Student: The target is a bacterial DUF4099 domain-containing protein, and the binder is an antibody Fv.

Target sequence: MNQNDNRIFRKEDLDWKELETIGIHKEELEKSGDMELLLQGEETETVPLKIRTSALRLTMDATLRITVGTDGKPVMEINGISPEAESEAGG

Starting design: VH: QVQLVQSGAEVKKPGASVKVSCKASGYTFTSHFMHWVRQAPGQGLEWMGRIIPHYGNAKYAPRLQDRVTMTRDTSTSTVYMELSSLRSEDTAVYYCARSHKVNIVYWGQGTTVTVSS VL: DVVMTQSPLSLPVTLGQPASISCKSSQSLVNSGGKNLLNWFQQRPGQSPRRLIYWASTRDSGVPDRFSGSGSGTDFTLKISRVEAEDVGVYYCMQLLLAIRTFGQGTRLEIK

Predicted structure:
């Protein structure tokens, strides 16, 4: 059993089909180690999100955390990150 | 290249506070967590906590939680660690260390803090 | 908390000979994706720590092939196939399963 006793959420508590549509990929979070922290209620480092619809194309950086909504159900909290802190061409 | 440059050595008396700085360069400051780790003379590494530079919130080791505060200034790409109510056992080298995808990757040069009566 | 236990704490080695360092965790470090959430660090005398191995077995960039990591779950090993003079220092394992990180006590490698 690879379960640790510090998890407070389960992967099944979230709608991964919905999350995939905004660029939150379950398999990538598992590969990076972020899933384990998420399931403990901890925040990830920056994850790039891509939202693609017929009317909208948006790319943004964010951090992720699983929290409990007002209805008592787990939700993915997505917190946007401003990119202005430093230019990539700083050199 | 990623660089973490820390402030200079400090000598403090018991009961005082110390604030160590760590200036980051070579990457987007707000995209990665910053950790603090200390090492007493002849001893191993002790994780103290980490800060999320974008939001400024931190998580601390339980043994230090009552005495440590981590902050940052995004305009200067600098994180700070402040340790209060200093004791002789707080004499150590203090390191900042940046993570990537949960792993700790880059380390600052260390800041020696000496607490003596 | 996850307790990390290293052995031996002191490891004298003849140049050119192999070295092996054990690290045991109080709980499994394997994640749901099959990765072991463990780093190995080297600290040379007077220097900051340097990452050698991440995810228990992946060598960091610039780390010589003579270093290797293995193990899974609770039992992990760092091996040096042929110890060189530059390998003198203290080696630490660290778990990254929890946000609250913990290190092993360190293994001091010395040339005898």
């Amino acid at each position: 059993m690879n379960q640790n006793d510090n998890r407070i959420f389960r992967k099944e508590d979230l709608d991964w089909k919905e999350l995939e549509t905004i660029g939150i990929h379950k398999e990538e979070l598992e590969k990076s180690g972020d899933m384990e922290l998420l399931l403990q209620g901890e925040e990830t480092e920056t994850v790039p999100l891509k939202i693609r619809t017929s009317a909208l194309r948006l790319t943004m950086d964010a951090t992720l955390r699983i929290t409990v909504g007002t209805d008592g159900k787990p939700v993915m909290e997505i917190n946007g990150i401003s990119p202005e802190a430093e230019s990539e061409a700083g050199g | 290249q990623v660089q973490l440059v820390q402030s200079g050595a400090e000598v403090k008396k018991p009961g005082a506070s110390v604030k160590v700085s760590c200036k980051a360069s070579g990457y987007t400051f707000t995209s990665h967590f910053m950790h603090w780790v200390r090492q007493a003379p002849g001893q191993g590494l002790e994780w103290m906590g980490r800060i999320i530079p974008h939001y400024g919130n931190a998580k601390y080791a339980p043994r230090l939680q009552d005495r440590v505060t981590m902050t940052r200034d995004t305009s200067t790409s600098t994180v700070y660690m402040e340790l209060s109510s200093l004791r002789s056992e707080d004499t150590a080298v203090y390191y900042c260390a940046r993570s990537h995808k949960v792993n700790i990757v880059y380390w600052g040069q260390g800041t020696t803090v000496t607490v003596s009566s | 908390d996850v307790v990390m236990t290293q052995s031996p704490l002191s490891l004298p080695v003849t140049l050119g000979q192999p070295a092996s360092i054990s690290c045991k965790s109080s709980q499994s470090l394997v994640n749901s994706g099959g990765k072991n959430l463990l780093n190995w660090f080297q600290q040379r005398p007077g220097q900051s720590p340097r990452r050698l191995i991440y995810w228990a077995s992946t060598r960091d960039s610039g780390v010589p092939d003579r270093f290797s990591g293995s193990g899974s779950g609770t039992d992990f090993t760092l091996k040096i196939s042929r110890v060189e003079a530059e390998d003198v220092g203290v080696y630490y394992c660290m778990q990254l399963l929890l946000a609250i990180r913990t290190f092993g006590q360190g293994t001091r490698l010395e040339i005898k």

How does this design sit on the target?

Tutor: The structures and outcomes here all come from computation, and none from experiment. Binder residues carry HC or LC for the heavy or light chain, and unprefixed residues belong to the target. Numbering runs sequentially along each chain.

The heavy chain covers the acidic stretch from E42 to T46. HC K59 forms a salt bridge with E42, HC I52 rests against E43, HC F33 lies over T44 and E45, and HC S99 hydrogen-bonds to E45. HC H54 and HC Y55 reach the segment from N79 to S82. On the light chain, LC N31, LC L37 and LC L97 gather around E36 in a target helix.

Student: What does the first trial, LC L97→R, do?

Tutor: It ranks worse than the start. This CDR-L3 leucine lies against E36 and bonds to Q40 through its backbone. Arginine might seem suited to an acidic neighbour, but the variant has no reliable placement, so contacts cannot explain the result. The start remains the working design, the best so far, on which each trial builds and against which it is judged.

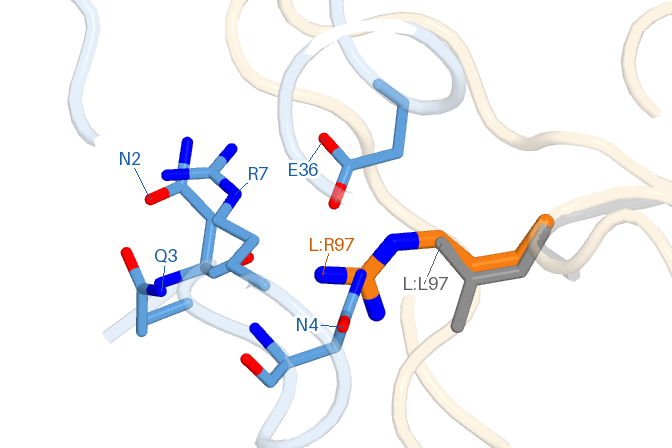
LC L97→R is overlaid on the earlier pose near N4, R7 and E36, with the old side chain gray, the new one orange and target residues blue. Throughout, dashed lines are the polar contacts of just the one model drawn; the text goes by what most predictions agree on, which may be fewer bonds.

Student: And LC K35→Y, in CDR-L1?

Tutor: That ranks better. The lysine only grazes K31, whereas tyrosine lies against both E30 and K31, and LC W55 gains a hydrogen bond to the K31 backbone. The broad ring probably covers this helical surface more fully. The working design now includes LC Y35.

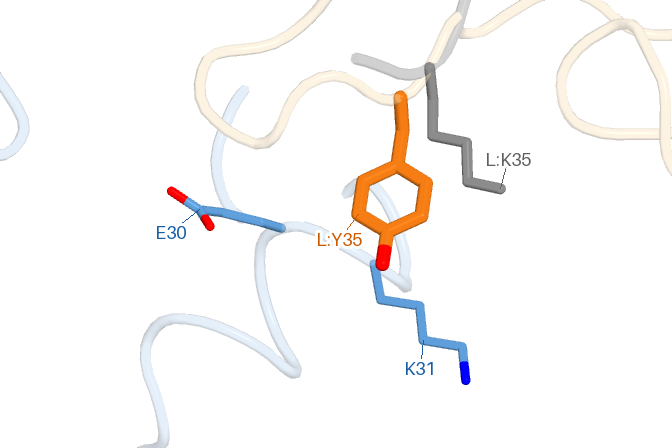
LC K35→Y is shown beside target E30 and K31.

Student: What about HC Y55→S + LC L97→R?

Tutor: The pair ranks about the same and is not kept. In CDR-H2, serine gives up the tyrosine's hydrogen bonds to the N79 and G80 backbone. LC R97 forms a salt bridge with E36 and retains the bond to Q40, but sits near the similarly charged R7. The pose shifts, bringing HC Y27 to E88 and HC T28 to E86 while LC L98 leaves N6. Gains and losses may cancel, though neither edit can be judged separately here.

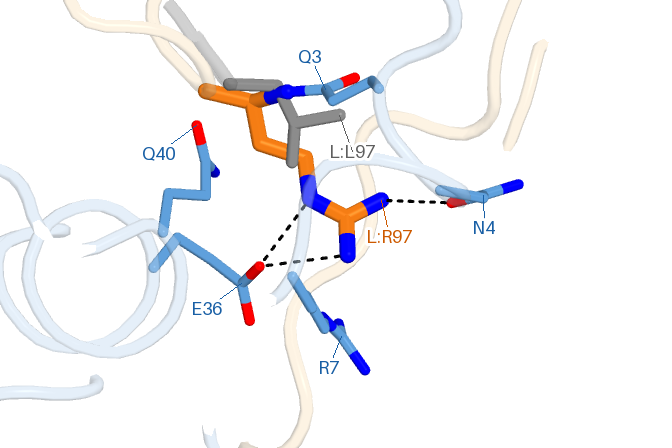
LC L97→R appears among target N4, R7, E36 and Q40.

Student: How does HC F33→P fare?

Tutor: It ranks about level with the working design. In CDR-H1, phenylalanine covers T44 and E45, while proline touches only E45. The aromatic ring therefore seems dispensable, at least with proline in its place. HC F33 stays.

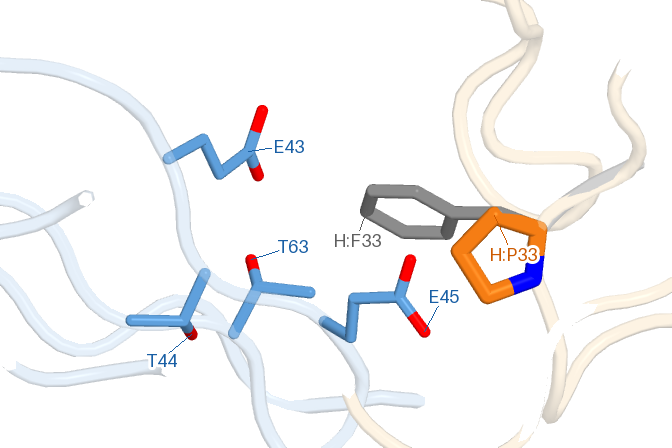
HC F33→P is drawn with target E43, T44, E45 and T63.

Student: What comes of HC H54→Y, in CDR-H2?

Tutor: The ranking hardly moves. Either ring rests on I81. Tyrosine adds a hydrogen bond to the S82 backbone, while LC L97 loses a contact with N4. The site appears to accept both rings, and the working design keeps histidine.

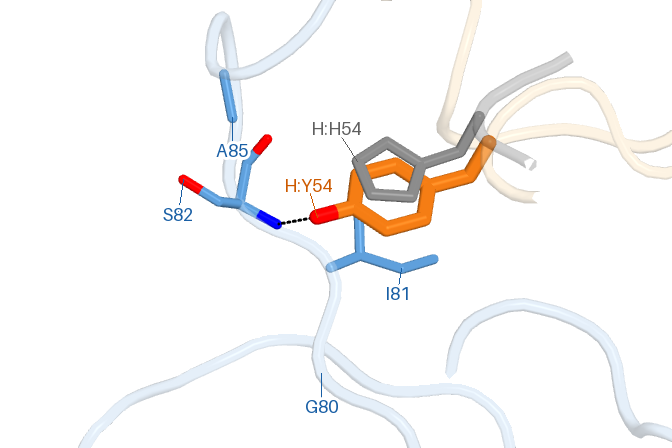
HC H54→Y is shown near target G80, I81 and S82.

Student: And LC Y35→N?

Tutor: This ranks worse. Asparagine only brushes E30 and K31, and the bond from LC W55 to the K31 backbone disappears. A short amide probably cannot supply the ring's surface, so tyrosine stays.

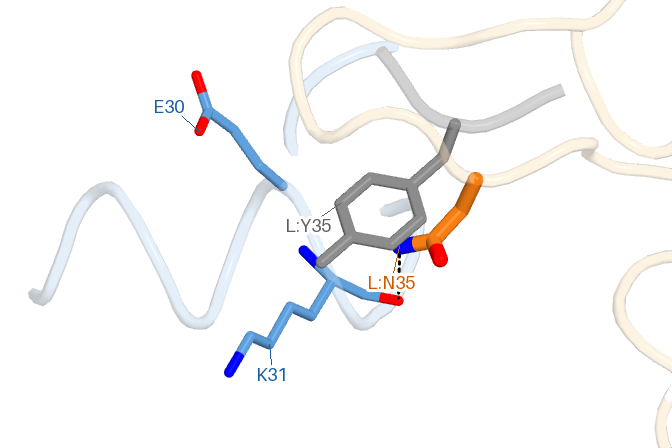
LC Y35→N is drawn alongside target E30 and K31.

Student: What happens with HC F33→S + HC V102→K?

Tutor: Together they rank far worse and are dropped. In the working design, HC F33 covers T44 and E45, and HC V102 in CDR-H3 sits against G33 and D34. The variant cannot be placed with confidence. Serine may offer too little surface, or a long lysine may fit poorly where compact valine sits, but the trial does not separate these possibilities.

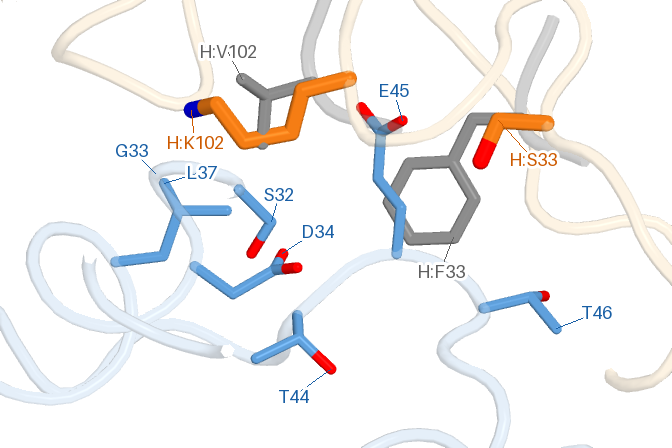
HC F33→S + HC V102→K are shown with target G33, D34, L37, T44 and E45.

Student: Where does LC Y35→A land?

Tutor: Alanine ranks worse. It makes no lasting target contact, the pose shifts, and LC L97 comes away from N4. Lysine, asparagine and alanine all trail tyrosine here, which suggests that its advantage comes from covering E30 and K31, beyond simply removing a positive charge. The working design is unchanged.

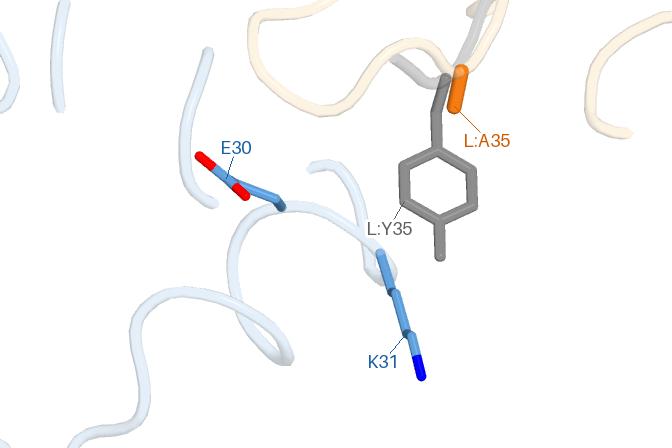
LC Y35→A appears with target E30 and K31.

Student: How about LC L97→H?

Tutor: It ranks worse, so leucine remains. Histidine keeps the contact with E36 and the backbone bond to Q40, and adds hydrogen bonds to R7 and E36. HC R50 also gains a salt bridge with E42. Only the N4 contact goes, so the contacts do not readily explain the drop. One possibility is that the new bonds fail to repay the cost of stripping water from polar groups.

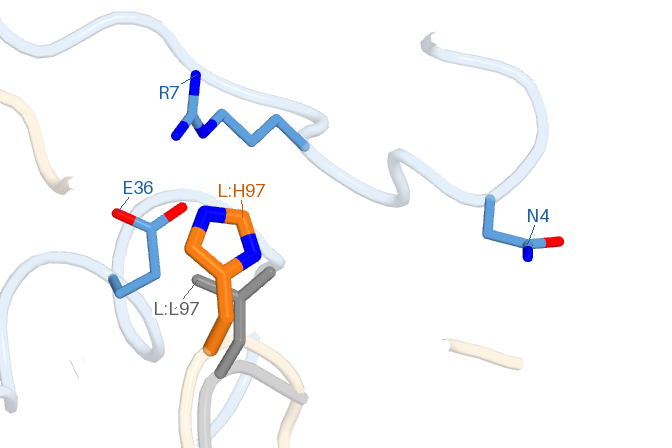
LC L97→H is shown among target N4, R7 and E36.

Student: What does LC Q27→S + LC N31→S give?

Tutor: This CDR-L1 pair ranks better, and both edits enter the working design. LC S27 drops the glutamine's faint contacts with N4, D5 and N6. LC S31 stays against E36 but lacks the asparagine's bond to the E30 backbone.

The binder also resettles. HC R50 forms a salt bridge with E42, HC Y55 meets E43 and loses its bond to G80, and LC S32 trades a bond to E30 for a backbone bond to K11. Smaller side chains may permit this seating, though neither edit can take the credit alone.

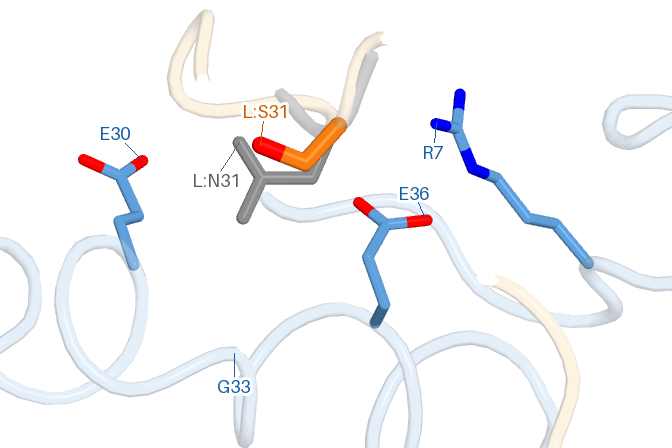
LC N31→S is drawn with target R7, E30, G33 and E36.

Student: And HC K101→R + LC L98→P?

Tutor: That combination ranks far worse and is set aside. HC K101 in CDR-H3 normally leans on S32, and LC L98 in CDR-L3 on N6, but no dependable pose emerges for the variant. Proline could distort its loop by restricting the backbone, or arginine's bulkier tip could fit badly. The cause remains open.

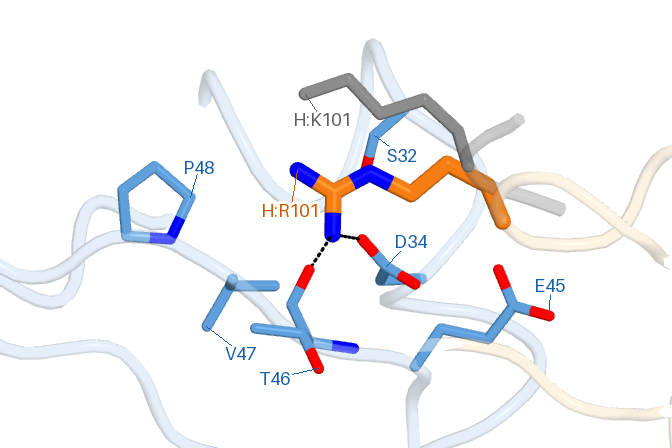
HC K101→R appears near target S32, D34, E45 and T46.

Student: What about LC L98→N by itself?

Tutor: It ranks worse. Leucine sits against N6, whereas asparagine only skims N6 and Q40. Even a polar target residue offers surface to cover, and leucine seems to do that better, so it stays.

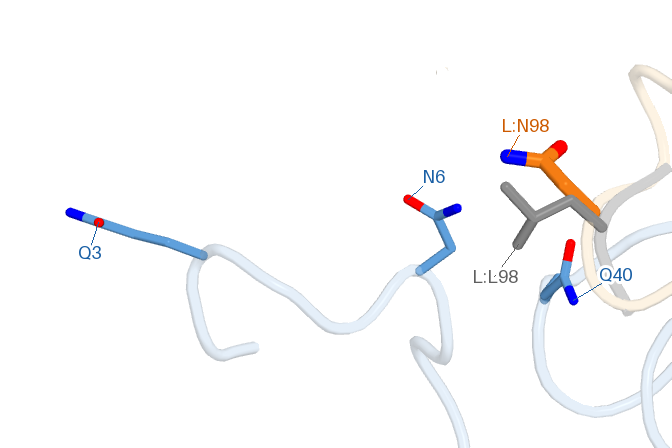
LC L98→N is shown with target Q3, N6 and Q40.

Student: How does HC I52→D, in CDR-H2, turn out?

Tutor: Aspartate ranks better and joins the working design. Isoleucine's contact with E43 gives way to two negative charges close together, which would normally be unfavorable. The gains lie in neighbouring CDR-H1: HC H32 now touches and hydrogen-bonds to E45, and the bond from HC S31 to T46 becomes backbone to backbone. LC S32 loses some contact with K11. The closer fit along E45 and T46 plausibly outweighs the repulsion.

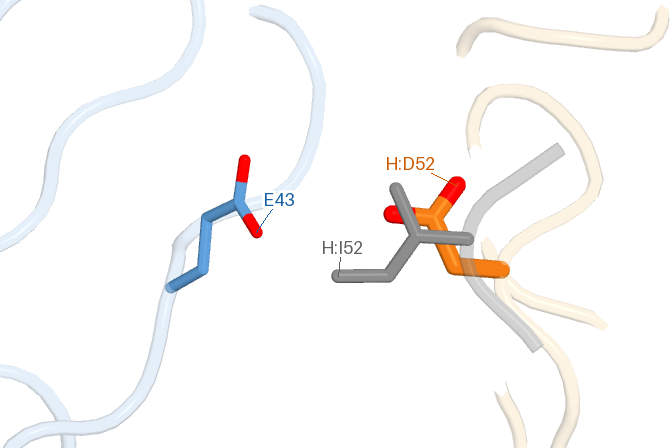
HC I52→D is drawn beside target E43.

Student: What follows from LC L29→Y?

Tutor: The variant ranks far worse. This CDR-L1 leucine has no stable target contact. Tyrosine reaches I8, but the pose moves and hydrogen bonds are lost between HC S31 and T46, HC Y55 and T63, and LC S32 and K11. Leucine may support the loop's shape from within, and it is retained.

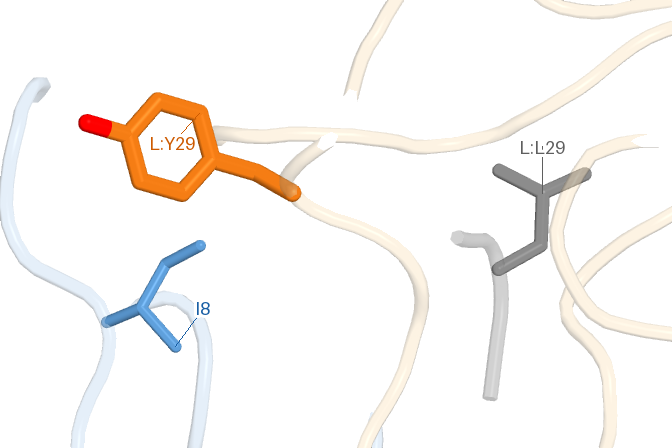
LC L29→Y is shown near target I8, with the old binder overlaid on the new pose.

Student: And HC T28→N, in CDR-H1?

Tutor: It ranks much the same. Asparagine settles against E86, which threonine scarcely reaches, and HC F33 picks up E43. These extra contacts apparently add little, and the edit is not carried forward.

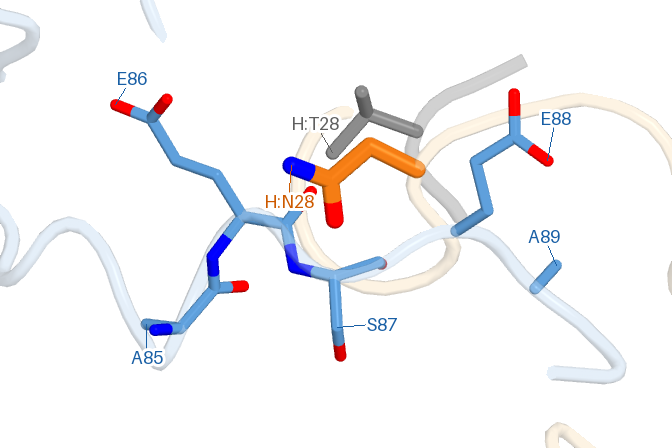
HC T28→N appears beside the target stretch from A85 to A89.

Student: What is the result of LC S31→T + LC Y35→H?

Tutor: They rank far worse, and neither is kept. Threonine still meets E36, but histidine covers only K31, letting go of E30. Elsewhere, HC F33 and HC D52 replace HC Y55 in lying against E43, LC S32 swaps its backbone bond to K11 for another hydrogen bond, and LC L97 loses N4. Reduced coverage of E30 fits the other replacements of LC Y35, although threonine's extra methyl group may contribute too.

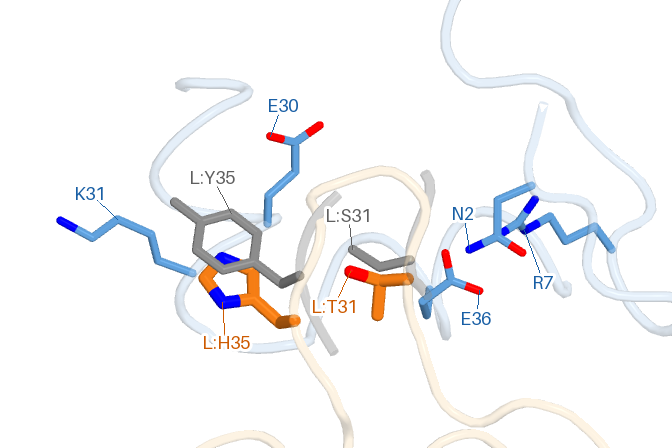
LC S31→T + LC Y35→H are drawn with target R7, E30, K31 and E36.

Student: How does LC S28→V + LC V30→Q compare?

Tutor: It ranks about even, leaving the working design as it is. Valine gives LC position 28 a new contact with N2, while LC Q30, like the valine it replaces, only grazes R7. Reaching the target's N-terminal end brings no evident benefit in this pair.

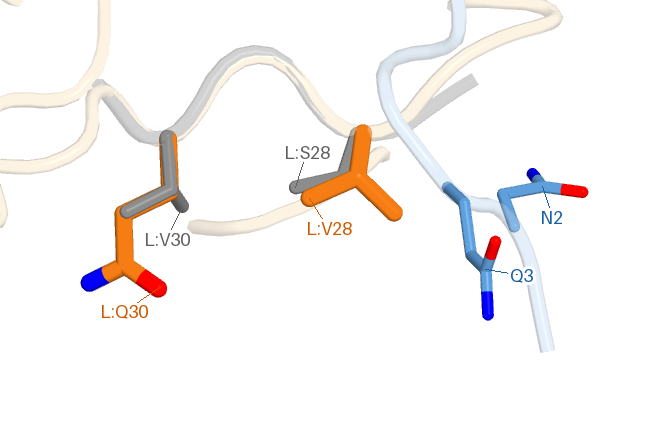
LC S28→V + LC V30→Q are shown near target N2 and Q3.

Student: Which design is best overall?

Tutor: The one carrying HC I52→D + LC Q27→S + LC N31→S + LC K35→Y. It ranks far better than the start, and its interface is predicted with confidence.

Final design: VH: QVQLVQSGAEVKKPGASVKVSCKASGYTFTSHFMHWVRQAPGQGLEWMGRIDPHYGNAKYAPRLQDRVTMTRDTSTSTVYMELSSLRSEDTAVYYCARSHKVNIVYWGQGTTVTVSS VL: DVVMTQSPLSLPVTLGQPASISCKSSSSLVSSGGYNLLNWFQQRPGQSPRRLIYWASTRDSGVPDRFSGSGSGTDFTLKISRVEAEDVGVYYCMQLLLAIRTFGQGTRLEIK

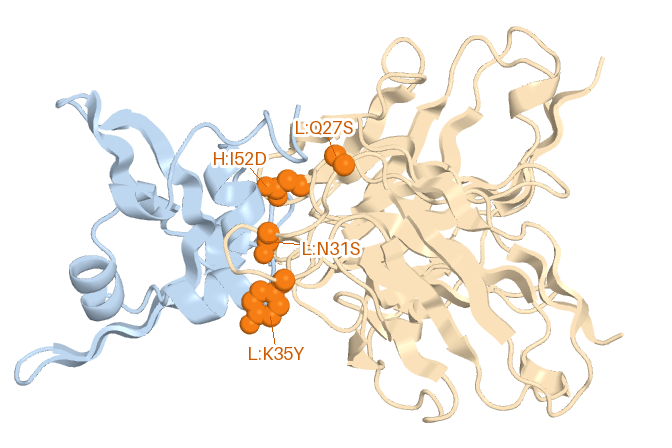
The whole final complex is shown with the target pale blue, the binder pale orange and side chains that differ from the start as orange spheres.

Student: So what does this target want from a binder?

Tutor: On the light chain, the predictions favor tyrosine at LC 35 across E30 and K31, leucine at LC 97 against N4 and E36, and leucine at LC 98 against N6. Small serines at LC 27 and LC 31 are favored as a pair.

On the heavy chain, the modelled interface centres on E42 to T46. HC K59 supplies a positive charge for E42, HC H32 and HC S99 offer hydrogen bonds to E45, and HC S31 pairs with the T46 backbone, though no trial varies these residues. Aspartate is favored over isoleucine at HC 52, so an acidic patch does not rule out an acidic partner. HC 33 accepts phenylalanine or proline over E45, and HC 54 accepts histidine or tyrosine against I81.

The predictions argue against small side chains at LC 35, polar replacements for either CDR-L3 leucine on their own, and a bulky ring at LC 29. HC F33→S + HC V102→K, HC K101→R + LC L98→P and LC S31→T + LC Y35→H are strongly disfavored as pairs. Overall, they favor keeping the helical surface covered and the bonds to E45 and T46 intact over adding contacts at the edges.